A loop glutamate of adenosylcobinamide kinase from Eubacteriales sat at the heart of the site, where the heavy-chain CDR3 of an antibody Fv both packed against it and hydrogen-bonded to it. All structures and binding effects described here were inferred by computation, not measured.

Target sequence: MILIIGGNSQGKLQFAQEMLQIENEMISDGGTCQLEEAFEKPLLNNLHLLISRLKQQGLDPYSFIEQGIENKPEITIICDELGLGVVPIDREERELQELTGRLLCDLARRAAQVYRVHCSIPVKIKG

Starting Fv: VH: QVQLVQSGAEVKKPGASVKVSCKAFGYTFTDYLIHWVRQAPGQGLEWVGWILPHDGFTNYAQKFQGRVTMTRDTSISTAYMELSRLRSDDTAVYYCARSHISVHIFNIWGQGTMVTVSS VL: DIQMTQSPSSVSASVGDRVTIACRASESVRKFLNWYQQRPGKAPQLLIYIASNLQSGVPSRFSGSGSGTDFTLTINSLQPEDFATYYCQQYWRTPLTFGGGTKLEIK

Computed backbone of the complex, before any changes:
């Protein structure tokens, strides 16, 4: 698995598409895809939005993501690093940031390569 | 220049094992998958599996599960495929091929290694 | 497993002809389909990826089309070097599977 992280709108998707030489139909959007199809394509974008959707539907994000990666261990996953800057007032938003942060730590331990993208500049931090 | 160079032809008896090598040149060996694909004489192409050289993770076609072992040596940029308990129908040319980690497009192929299994 | 069926299994044609090769998947592979050319005694070479994109260095007389289950490779104005065997390959799901091949022979 490859993991790509960074702040919102930092050029993560463009970097992934260039690195993998892939087109839009090879990308799942975690914010809008059918949940059962999230891990079927080579690239899963917006994992943080998928986590939010899974939590709202009462599903366990850890188990769901673990199953997806077991079925597609070569997948590339893009996720925003949440909680960089403004602390949310809402308790549910803070809990979501904490959950996402813990999931990213687990994914980074499993990944063969990890990239952080800042202002369209990718840095390989693992691999 | 990006290329994959394979070991020479092998002649084996039924029940033996064979180990084919695939050496990578001109690119970062650990950043790409190495696939193995075989072709029996006069037949089509059959995918055997892939290895990620970075961590040695593998994915085998179910048909070969339990008989195939894929390994690598990152210090010499070389992948290996070992097939055990050989049968006459394992006689084929064995190719290695490279793809991106997440996208299984075989853009670089080795020259092939003929493995002949005969009594 | 996704079965890939190519037709025809062989075709005889003359230099300058137009040839069409079909590939059918047993279930949808979206656009996750590659085409390879294999000349006698040589390793396969990538022609087309993502159903329709030409690999760098491939002549424009080659084109690919299709999505889902039905795909086509077209060769316009055949050249002597085009007489080879052509394979489709799906990469939607493992195991990765190839079509049975189409042998293009000189008439």

Numbering ran sequentially along each chain. Each step was compared with the reference, the best design up to that point.

## Step 1: light-chain N53R

Light-chain N53, in CDR2, hydrogen-bonded to target E23. With arginine there, the Fv was predicted to bind more tightly. R53 formed a salt bridge with E23, suggesting that this acidic loop favored a positive partner. The variant became the reference.

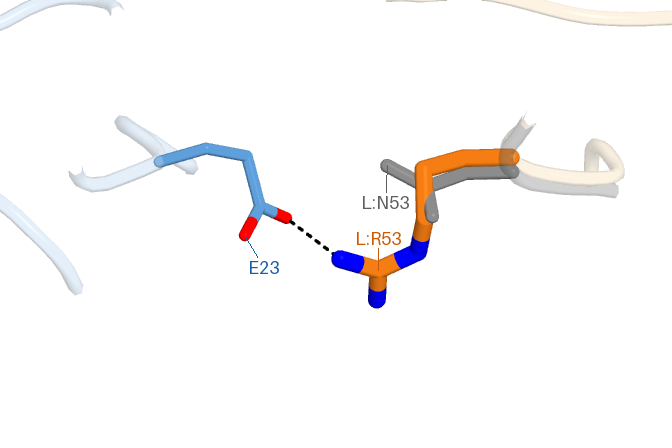
Light-chain N53R beside target E23, with the old side chain gray, the new one orange and the target blue. Dashes in these pictures mark polar contacts in a single prediction; the discussion ignores those that don't recur across predictions.

## Step 2: heavy-chain L52K, light-chain Y91W

Heavy-chain L52 (CDR2) grazed target A112, while light-chain Y91 (CDR3) rested on target M26. The pair was predicted to bind far more weakly and was dropped. No reliable pose emerged, so contacts could not show which substitution was responsible.

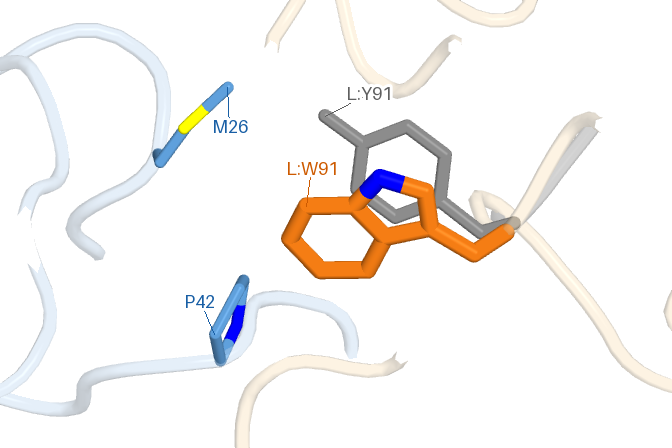
Light-chain Y91W with target M26 and P42.

## Step 3: heavy-chain F57K, light-chain R53K

Heavy-chain F57 (CDR2) lay against target P73, and light-chain R53 paired with target E23. Lysines at both positions left predicted binding about the same. K53 kept the salt bridge, and K57 reached target E70 while staying on P73. Losses elsewhere, including the heavy-chain H54 hydrogen bond to the target A112 backbone, may have offset the new charge pair. The reference stood.

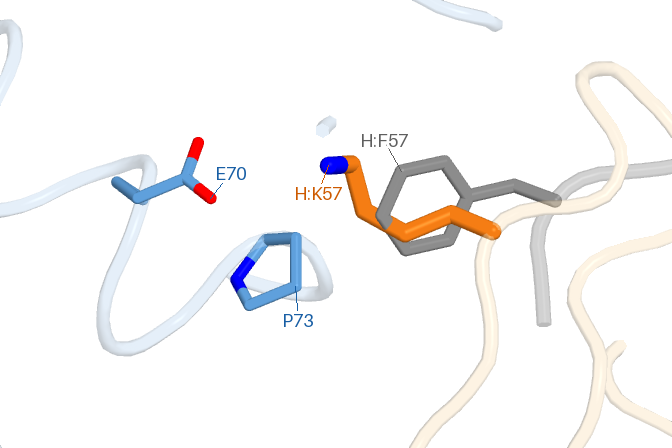
Heavy-chain F57K with target E70 and P73.

## Step 4: heavy-chain H100F and S102L

In heavy-chain CDR3, H100 skimmed target M19, L20 and Q21. S102 touched target P42 and hydrogen-bonded to the E74 and T76 backbones and the T76 side chain. The variant was predicted to bind much more weakly and was discarded. It gave no dependable pose. Loss of the serine hydroxyl was a plausible cause, though the substitutions were not separated.

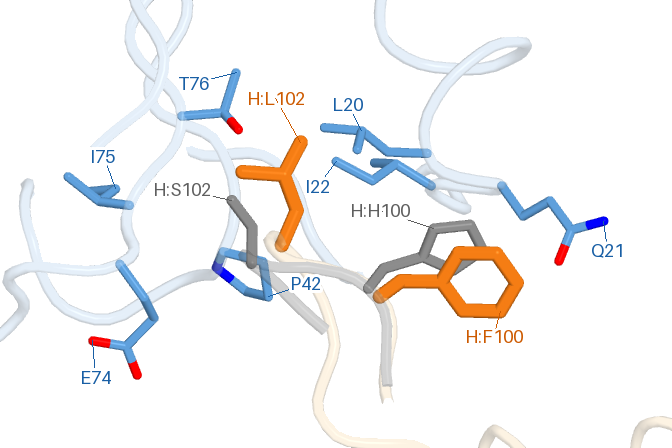
Heavy-chain S102L and H100F laid onto the reference pose, near target L20, Q21, P42, E74 and T76.

## Step 5: heavy-chain S102R

Arginine replaced heavy-chain S102, the hydrogen-bonding partner of target E74 and T76. This substitution alone was predicted to make the Fv bind far more weakly, and it was not kept. The complex could not be modelled confidently, but a long, charged side chain probably did not fit so close to the target backbone.

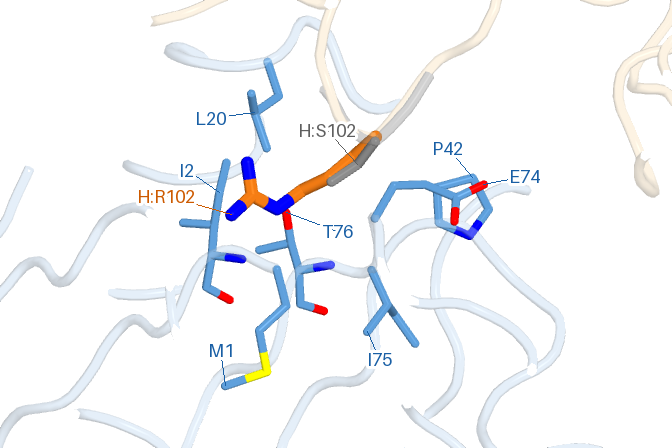
Heavy-chain S102R overlaid on the reference pose, among target I2, L20, P42, E74 and T76.

## Step 6: heavy-chain F57Y, light-chain Y91W

Heavy-chain F57 contacted target P73, and light-chain Y91 contacted target M26. With both aromatics exchanged, the Fv was predicted to bind far more tightly and became the reference.

Y57 stayed on P73, while W91 spanned target M26 and P42. Among other shifts, light-chain K31 gained a salt bridge to target E23, and heavy-chain S102 packed against target L20 instead of P42. The larger indole may have covered the nonpolar patch better, although neither substitution was tested alone. Its presence here also pointed to heavy-chain L52K as the likelier problem in step 2.

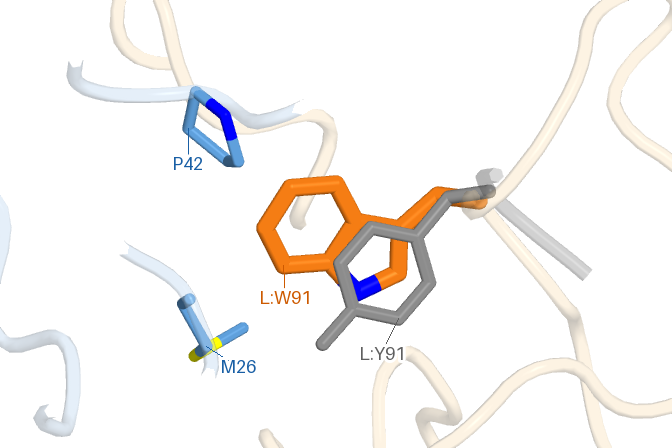
Light-chain Y91W beside target M26 and P42.

## Step 7: heavy-chain D31N

Heavy-chain D31 (CDR1) hydrogen-bonded to target Q113 and formed a salt bridge with target K124. The neutral amide was predicted to bind about as tightly. N31 retained hydrogen bonding to Q113 without the charge pair, which therefore seemed to contribute little. D31 stayed.

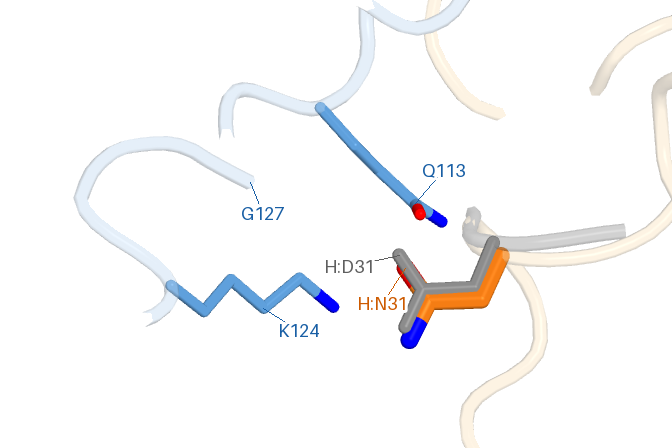
Heavy-chain D31N with target Q113, K124 and G127.

## Step 8: light-chain R53K

Light-chain R53 now lay along target E23, paired with its charge and hydrogen-bonded to the target Q21 backbone. Lysine made no appreciable difference to predicted binding. It preserved the E23 contacts but not the backbone bond, suggesting that either cation served. The reference kept R53.

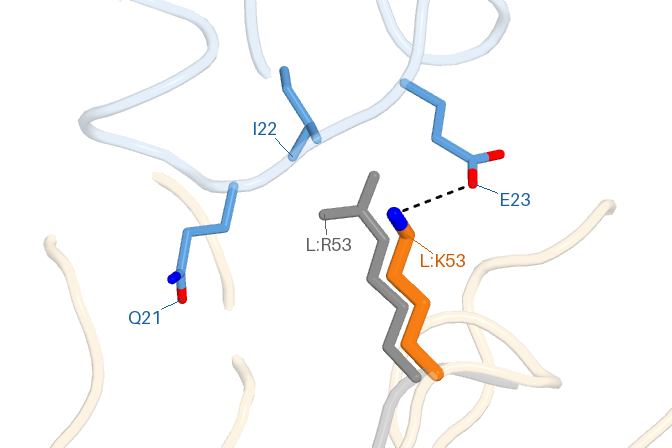
Light-chain R53K with target Q21, I22 and E23.

## Step 9: heavy-chain H100W

Heavy-chain H100 only brushed target M19. The tryptophan variant was predicted to bind more weakly and was set aside. W100 found no stable partner. Heavy-chain Y57 gained a bond to the target E70 backbone, but light-chain R53 and W91 lost their packing on target E23 and M26, respectively. The added bulk may have unsettled the interface.

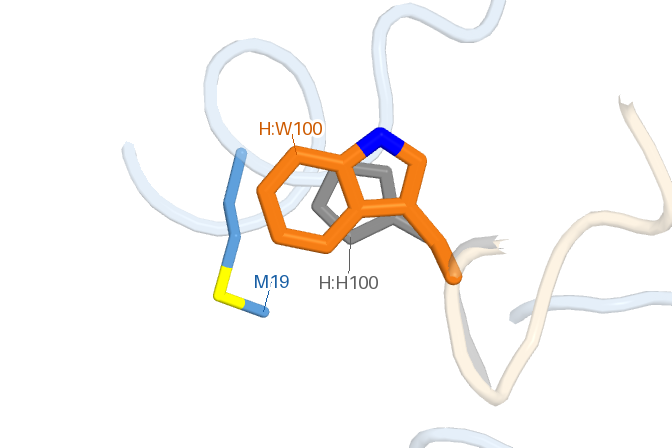
Heavy-chain H100W near target M19.

## Step 10: heavy-chain S102R

This substitution recurred in the updated reference, where heavy-chain S102 touched target L20 and still bonded to target E74 and T76. The Fv was again predicted to bind far more weakly, with no credible pose. The new aromatics apparently could not compensate, and serine remained.

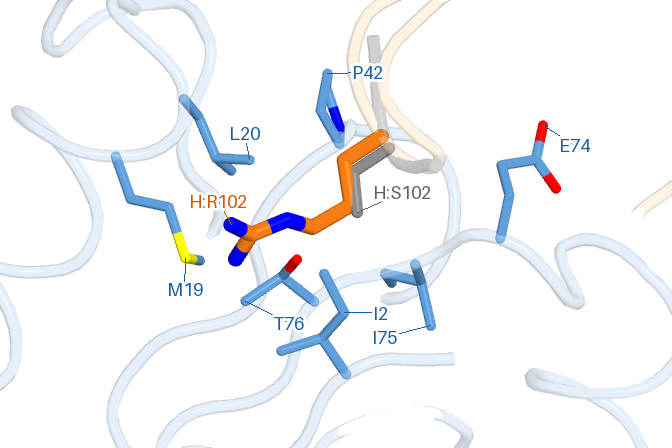
Heavy-chain S102R placed on the reference pose, near target M19, L20, P42, E74 and T76.

## Step 11: light-chain W92L and R93S

In light-chain CDR3, W92 leaned on target K41 and R93 formed a salt bridge with target E40. The double variant was predicted to bind more weakly. L92 made only glancing contact with target E40 and K72, and S93 made none that lasted. New salt bridges from light-chain R30 to target E37 and E40 seemed insufficient to compensate. The cost could have come from either substitution, and neither was kept.

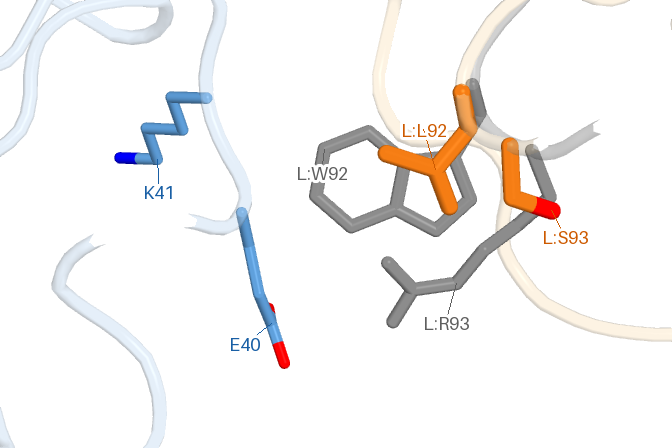
Light-chain W92L and R93S with target E40 and K41.

## Step 12: light-chain Y49R

Light-chain Y49, a framework residue next to CDR2, scarcely reached target Q21. The arginine variant was predicted to bind more tightly and became the reference. R49 hydrogen-bonded to the side chain and backbone of Q21, taking over the backbone contact from light-chain R53. Its flexible reach and hydrogen-bond donors probably suited this loop better than a rigid ring.

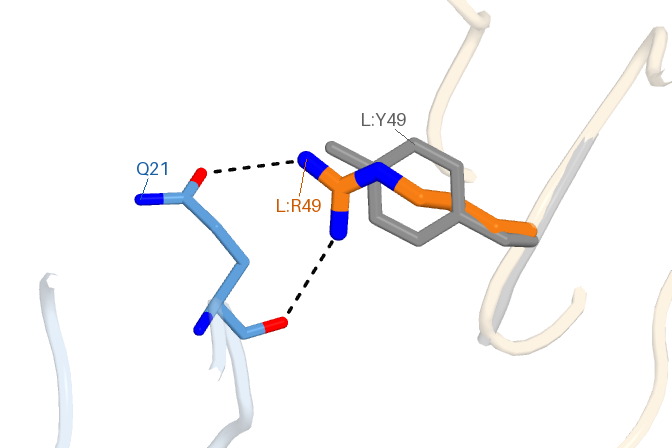
Light-chain Y49R beside target Q21.

## Step 13: light-chain R53N

Light-chain R53 still packed against target E23 and paired with its charge. Restoring the starting asparagine left predicted binding essentially unchanged, although N53 hardly touched E23. Arginine may have mattered less than in step 1 because light-chain R49 now held the same loop. The reference was retained.

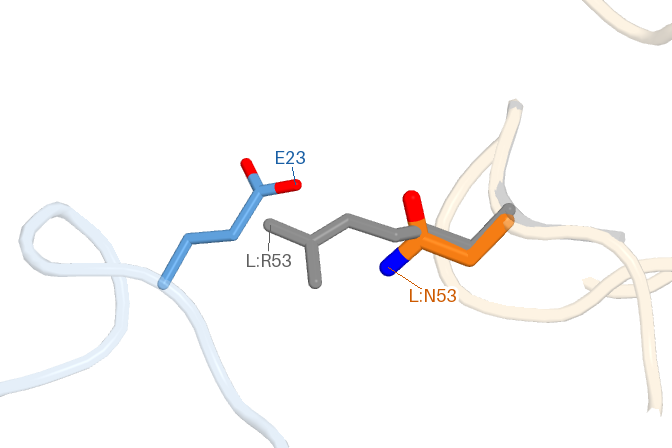
Light-chain R53N beside target E23.

## Step 14: heavy-chain S102D

Heavy-chain S102 still lay against target L20 and bonded to target E74 and T76. With aspartate, the Fv was predicted to bind much more weakly, and the substitution was rejected. No trustworthy pose was obtained. Since acidic and basic replacements fared alike, the position probably depended on serine's small size and hydroxyl.

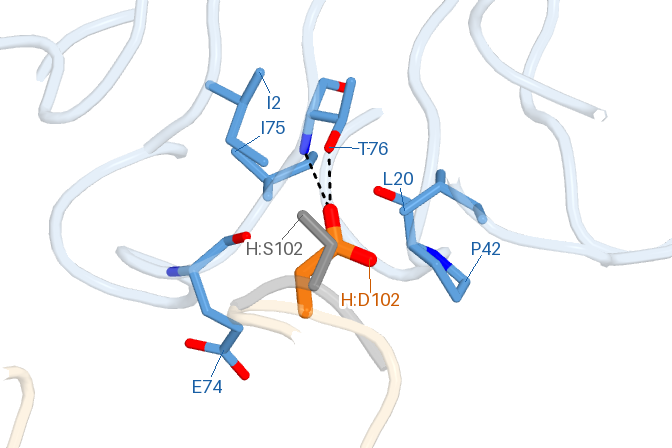
Heavy-chain S102D superimposed on the reference pose, among target I2, L20, P42, E74 and T76.

## Step 15: heavy-chain H54N, light-chain R53N

Heavy-chain H54 (CDR2) rested on target A112, and light-chain R53 paired with target E23. With asparagine at both, the Fv was predicted to bind about equally well. N54 kept the A112 contact and N53 hydrogen-bonded to E23, which may have sufficed even though light-chain R49 lost its bond to the target Q21 side chain. Neither substitution was carried forward.

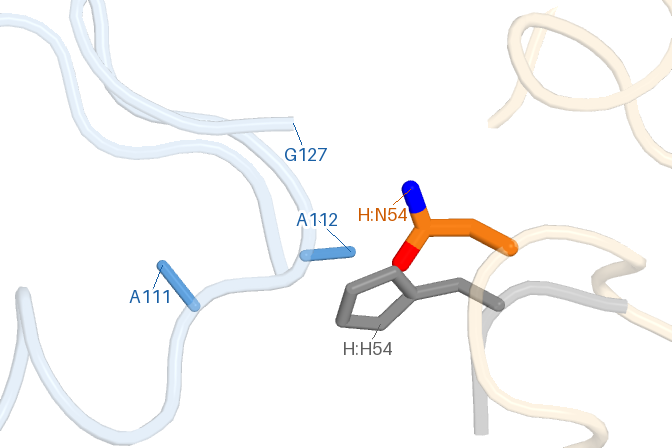
Heavy-chain H54N with target A111, A112 and G127.

## The resulting design

The best design was that of step 12, carrying heavy-chain F57Y and light-chain Y49R, N53R and Y91W. It was predicted to bind far more tightly than the start.

Final Fv: VH: QVQLVQSGAEVKKPGASVKVSCKAFGYTFTDYLIHWVRQAPGQGLEWVGWILPHDGYTNYAQKFQGRVTMTRDTSISTAYMELSRLRSDDTAVYYCARSHISVHIFNIWGQGTMVTVSS VL: DIQMTQSPSSVSASVGDRVTIACRASESVRKFLNWYQQRPGKAPQLLIRIASRLQSGVPSRFSGSGSGTDFTLTINSLQPEDFATYYCQQWWRTPLTFGGGTKLEIK

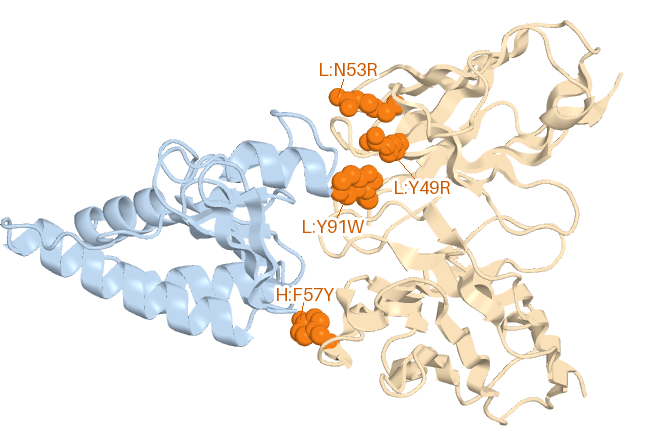
The whole final complex, with the target pale blue, the Fv pale orange and side chains that differ from the start as orange spheres.

## What the predictions favored

Above all, the predictions favored serine at heavy-chain 102, small enough to approach target E74 and T76 and able to hydrogen-bond to them. Around it they favored aromatics on nonpolar surfaces: light-chain W91 over target M26 and P42, together with heavy-chain Y57 on target P73. Light-chain W92 and R93 were jointly preferred against target K41 and E40.

The target loop from Q21 to E23 suited a long, positive hydrogen-bond donor, though with arginine at light-chain 49, charge at light-chain 53 appeared optional. Heavy-chain 31 and 54 tolerated asparagine. The predictions argued against larger or charged residues at heavy-chain 102, tryptophan at heavy-chain 100 and, less certainly, lysine at heavy-chain 52.